A tryptophan on one of the target's helices is the landmark of this site, with a tyrosine nearby and charged side chains along one edge. The target is a helix-turn-helix domain-containing protein, and the binder is a 94-residue minibinder. All structures and binding outcomes here are predicted, not measured.

Target sequence: MTNEKNLKMPFWLKLNMTIKEAAAYSNIGINRIEELLKQPKCNFVLYVGNKKLVKRKEFEQYISKSIEL

Starting binder: SLESLMSVASLSFKLILHYLRKYEKSKSKKRKRRLRKQIRKYANIIKESIRLVGGLSPEERKEFKRLVRRYLRKLEKEDNPVAKEFYRELKRAL

Each design mutates the parent sequence, the best binder so far, and is compared with it.

Problem: Binder Tyr42 hydrogen-bonds to the backbone of target Tyr25. Does binding get worse or better with Tyr42Asn?

Solution: Much worse, most likely. No reliable binding pose emerges. Asparagine can form hydrogen bonds too, but is probably too short to reach that backbone.

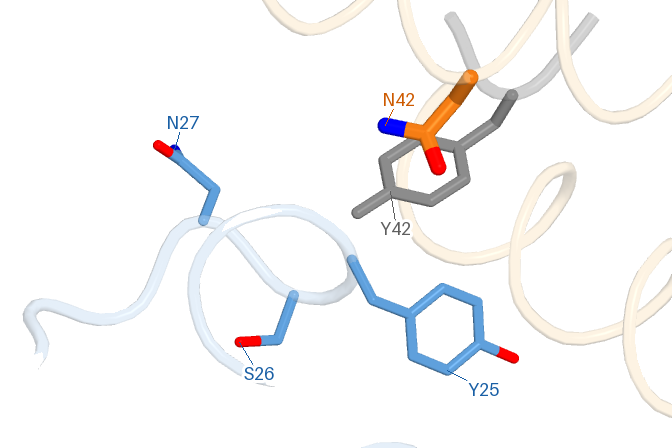
Tyr42Asn beside target Tyr25, Ser26 and Asn27, with the old side chain gray, the new one orange and target residues blue. Dashes in these pictures mark polar contacts in a single prediction; the text follows the consensus of the predictions, so the two can differ.

Problem: Binder Ser7 hydrogen-bonds to target Glu60, while Lys41 bonds to the backbone of target Ala24 and Tyr25 and rests against the tyrosine. Would Ser7His with Lys41Trp hurt binding?

Solution: Yes, badly, the prediction says. The binder's placement becomes uncertain. Either ring could crowd the interface and displace hydrogen bonds.

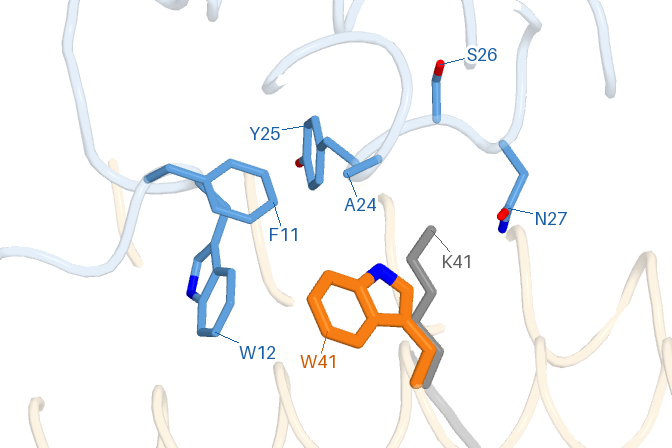
Lys41Trp near target Trp12, Ala24, Tyr25 and Asn27.

Problem: Binder Ile45 sits against target Trp12 and Tyr25. Before I order Ile45Val, does it hurt binding?

Solution: Yes, predicted binding suffers greatly, and no dependable pose remains. Valine is just one carbon smaller, which suggests that these two rings need a close fit.

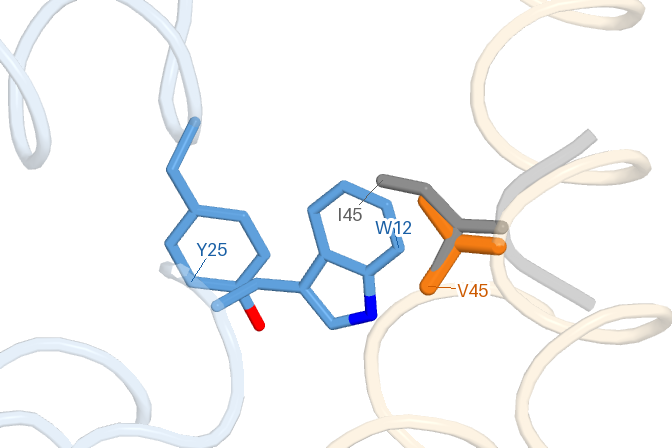
Ile45Val with target Trp12 and Tyr25.

Problem: Binder Ser4 hydrogen-bonds to target Arg56, and Ile45 meets target Trp12 and Tyr25. Is binding worse or better with Ser4Gln and Ile45Phe?

Solution: Probably far worse. The complex cannot be modelled with confidence. Phenylalanine may overfill the space by the rings, though the longer glutamine could also be responsible.

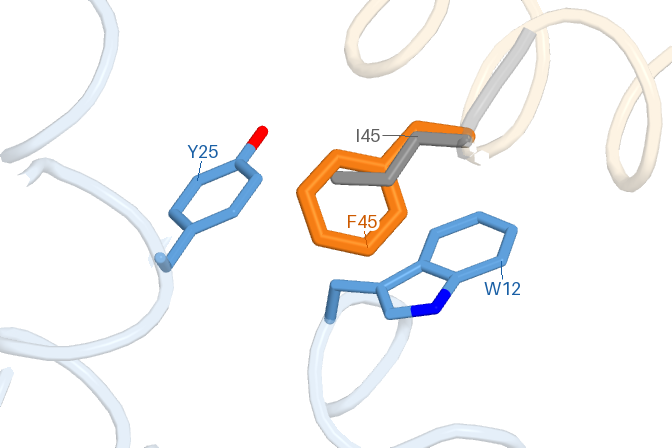
Ile45Phe with target Trp12 and Tyr25.

Problem: Binder Glu3 forms a salt bridge with target Lys57. Would Glu3Asp weaken the binder's hold?

Solution: No, it should actually help. Asp3 keeps the salt bridge, and binder Ser7 gains a hydrogen bond to target Arg56. The shorter acid may settle the first helix closer to this charged patch. Asp3 enters the parent sequence.

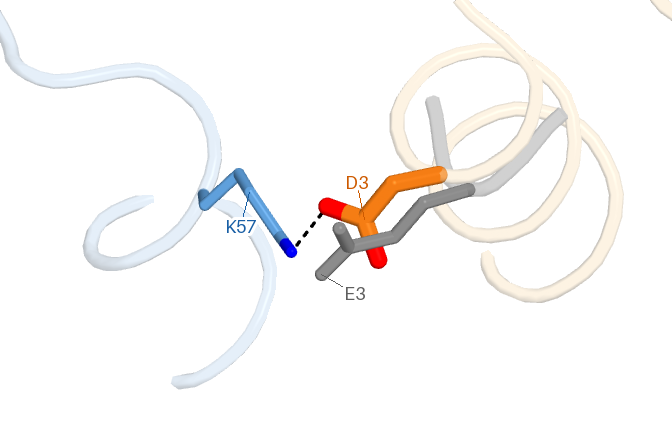
Glu3Asp with target Lys57.

Problem: Binder Leu15 touches target Ile67, and Lys41 now hydrogen-bonds to target Asn27 and the backbone of Ala24 and Tyr25. Before I order Leu15Met with Lys41Gln, does the pair hurt binding?

Solution: No, it is predicted to help. Met15 reaches both Ile63 and Ile67 on the target, while Gln41 keeps the bonds to Ala24 and Asn27. Binder Tyr42 gains a hydrogen bond to Asn27 as binder Gln38 loses one. Flexible methionine may cover the isoleucines better, and neutral glutamine may suit the polar rim, but their contributions cannot be separated. Both carry forward.

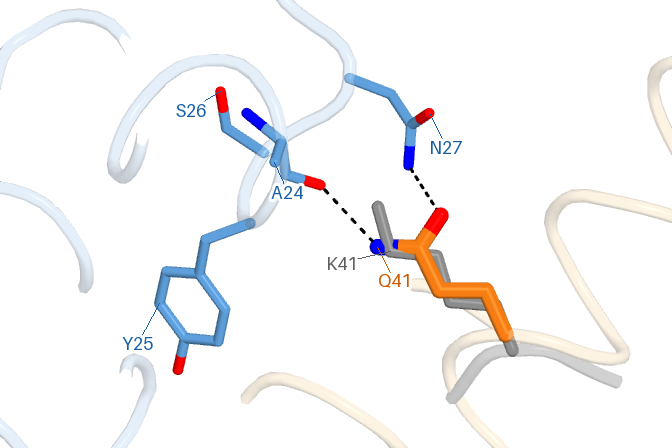
Lys41Gln with target Ala24, Tyr25, Ser26 and Asn27.

Problem: Binder His18 lies against target Ile67, and Leu52 against target Pro10. Do His18Asn and Leu52Phe make binding worse or better?

Solution: Far worse, most likely. Asn18 still meets Ile67, and Phe52 adds target Leu13 to its Pro10 contact, so the contacts do not explain the drop.

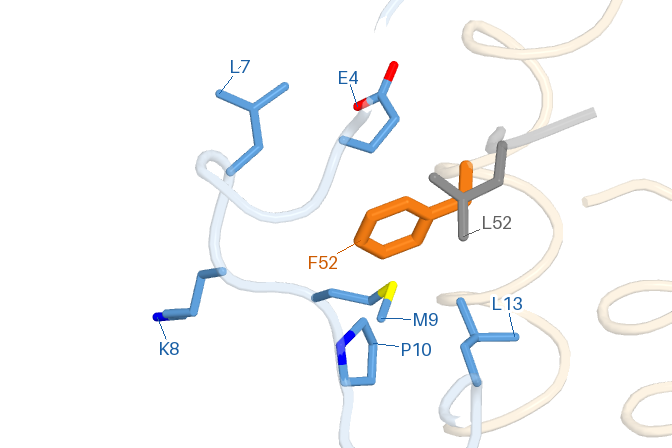
Leu52Phe near target Met9, Pro10 and Leu13.

Problem: Binder Met15 covers target Ile63 and Ile67, and Glu48 leans on target Trp12. Would Met15Leu with Glu48Tyr hurt binding?

Solution: Yes, it is expected to. Leu15 reaches only Ile67. Tyr48 touches Trp12 and target Pro10, while binder Leu52 loses Pro10. The tyrosine may displace its neighbor, or the lost Ile63 contact may matter.

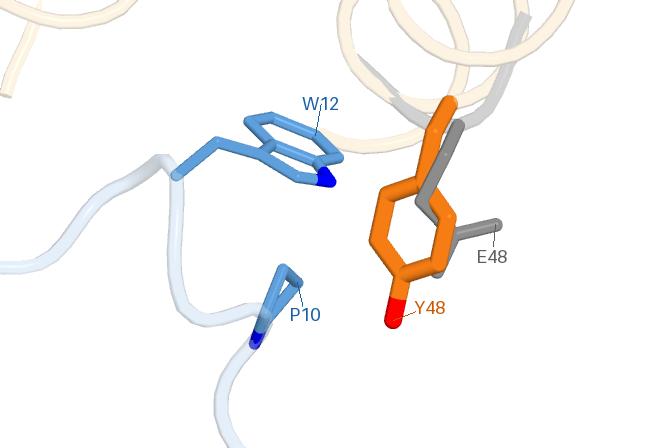
Glu48Tyr with target Pro10 and Trp12.

Problem: Binder Ser7 hydrogen-bonds to target Arg56 and Glu60, while Tyr19 only grazes target Ser26 and Asn27. Before I order Ser7Val with Tyr19His, will binding suffer?

Solution: Yes, severely, by prediction. No trustworthy pose is found. Valine has no hydroxyl to offer the two charged residues, a plausible cause, although Tyr19His may contribute.

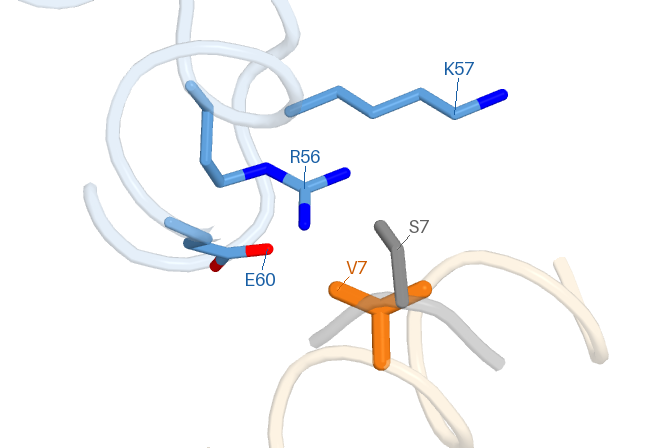
Ser7Val with target Arg56, Lys57 and Glu60.

Problem: Binder Ile45 contacts target Trp12 and Tyr25, and Leu52 contacts target Pro10. Is binding worse or better with the swap Ile45Leu and Leu52Ile?

Solution: Much worse, in all likelihood. Leu45 still meets both rings, but Ile52 only brushes Pro10 and target Leu13. These side chains are isomers, so where they branch seems to matter at one position or both.

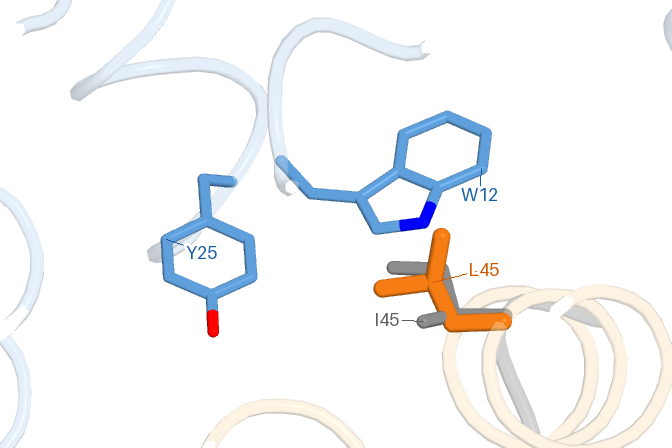
Ile45Leu with target Trp12 and Tyr25.

Problem: Binder Ser7 bonds to target Arg56 and Glu60, and His18 rests on target Ile67. Would Ser7Trp with His18Leu hurt how the binder sticks?

Solution: Yes, a large loss is predicted. The binder finds no convincing position. Tryptophan probably cannot fit where serine does, though His18Leu is not tested alone.

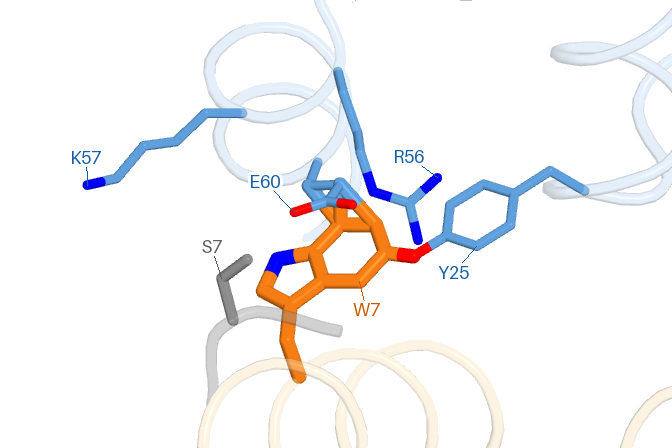
Ser7Trp among target Tyr25, Arg56, Lys57 and Glu60.

Problem: Binder Ser4 hydrogen-bonds to target Arg56, and Leu52 touches target Pro10. Before I order Ser4Asp with Leu52Met, do they hurt binding?

Solution: Yes, modelled binding suffers greatly. Yet Asp4 forms salt bridges with target Arg56 and Lys57, and Met52 touches Pro10 and target Leu13. Binder Ser7 loses its bond to Arg56, perhaps to competition from Asp4, but the contacts explain little of so large a fall.

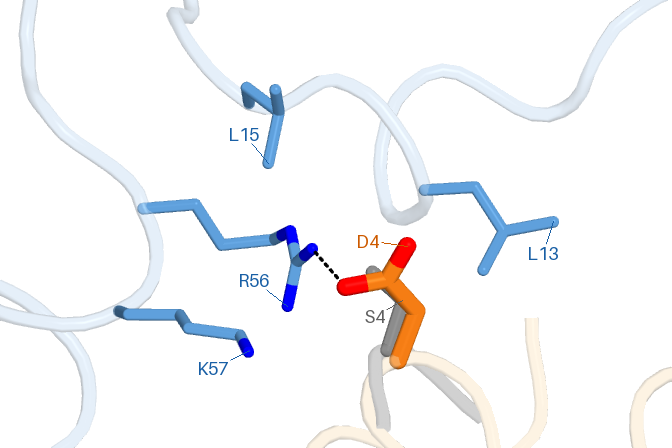
Ser4Asp near target Leu13, Leu15, Arg56 and Lys57.

Problem: Binder Tyr42 hydrogen-bonds to target Asn27 and the backbone of Tyr25 and Ser26, while Ile45 meets target Trp12 and Tyr25. Does binding get worse or better with Tyr42Val and Ile45Val?

Solution: Far worse, most likely, with no reliable pose. Ile45Val alone does similar damage in the starting binder, and Val42 cannot make the tyrosine's side-chain hydrogen bonds.

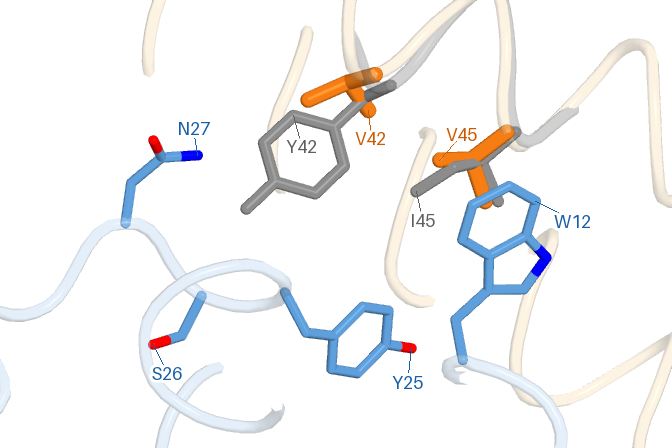
Tyr42Val and Ile45Val, laid onto the earlier design's pose, with target Trp12, Tyr25, Ser26 and Asn27.

Problem: Binder Leu11 nestles against target Tyr25, Glu60, Ile63 and Ser64, and Glu48 against target Trp12. Would Leu11Phe with Glu48Gln hurt binding?

Solution: No, the pair should help. Phe11 keeps all those contacts except Ser64, and Gln48 stays on Trp12, though binder Lys14 loses its hydrogen bond to Ser64. The ring may fill the space by Tyr25 and Ile63 more fully, or an uncharged amide may suit Trp12 better. Both join the parent sequence.

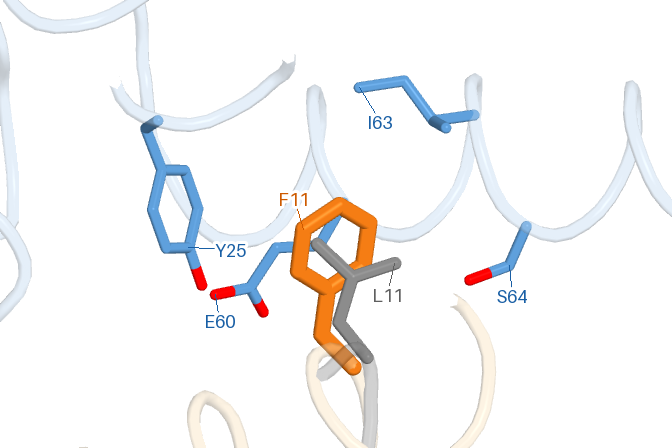
Leu11Phe with target Tyr25, Glu60, Ile63 and Ser64.

Problem: Binder Lys14 now only skims target Ser64 and Ile67. Before I order Lys14Ile, does it hurt binding?

Solution: No, it is predicted to be essentially neutral. Ile14 sits against both residues, but extra contact at this edge seems to add little. The parent sequence keeps Lys14.

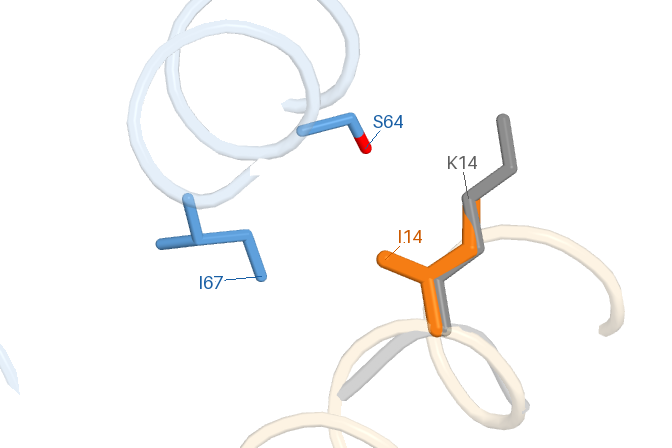
Lys14Ile with target Ser64 and Ile67.

Problem: Binder Phe11 presses against target Tyr25, Glu60 and Ile63, while Ser49 scarcely reaches target Trp12. Is binding worse or better with Phe11Ser and Ser49Lys?

Solution: Probably much worse. The predicted pose is unreliable. Serine would leave a gap where the ring sits, though a long, charged lysine near Trp12 could also interfere.

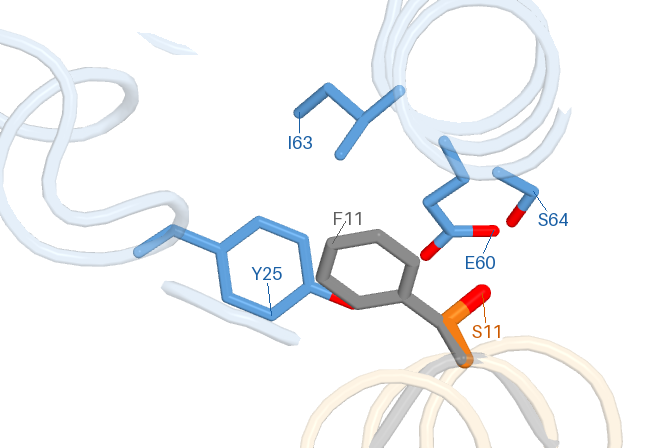
Phe11Ser, laid onto the earlier design's pose, with target Tyr25, Glu60, Ile63 and Ser64.

The best design overall carries Glu3Asp, Leu11Phe, Leu15Met, Lys41Gln and Glu48Gln. It is predicted to bind far better than the starting binder, with a confidently modelled interface.

Final binder: SLDSLMSVASFSFKMILHYLRKYEKSKSKKRKRRLRKQIRQYANIIKQSIRLVGGLSPEERKEFKRLVRRYLRKLEKEDNPVAKEFYRELKRAL

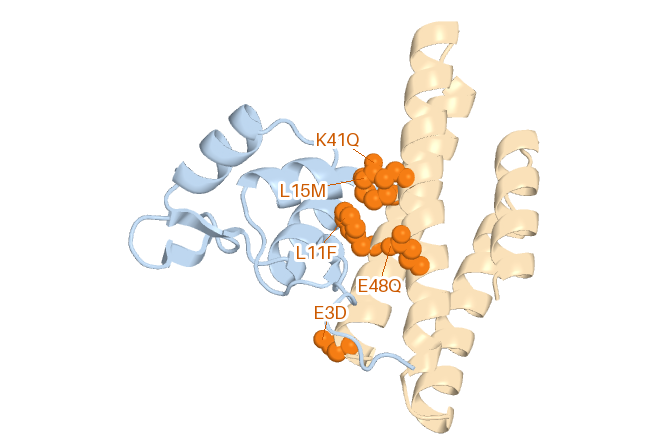
The final complex, with the target pale blue, the binder pale orange and side chains that differ from the start as orange spheres.

For this target, the predictions favor a closely fitted hydrophobic center: binder Ile45 against target Trp12 and Tyr25, and a large nonpolar residue such as Phe11 against target Tyr25 and Ile63. Around it, binder Val8 and Gln48 meet target Trp12, Met15 meets Ile63, His18 meets Ile67, and Leu52 meets Pro10.

At the polar edges, they favor short side chains facing the target's Arg56, Lys57 and Glu60, namely binder Asp3, Ser4 and Ser7. Binder Gln41 and Tyr42 supply hydrogen bonds to target Asn27 and the backbone before it.

The clearest things to avoid are shortening binder Tyr42 or Ile45. Replacing binder Ser4, Ser7, His18 or Leu52 also looks risky, although each is changed only alongside another mutation. Extra contacts alone are no assurance of better predicted binding.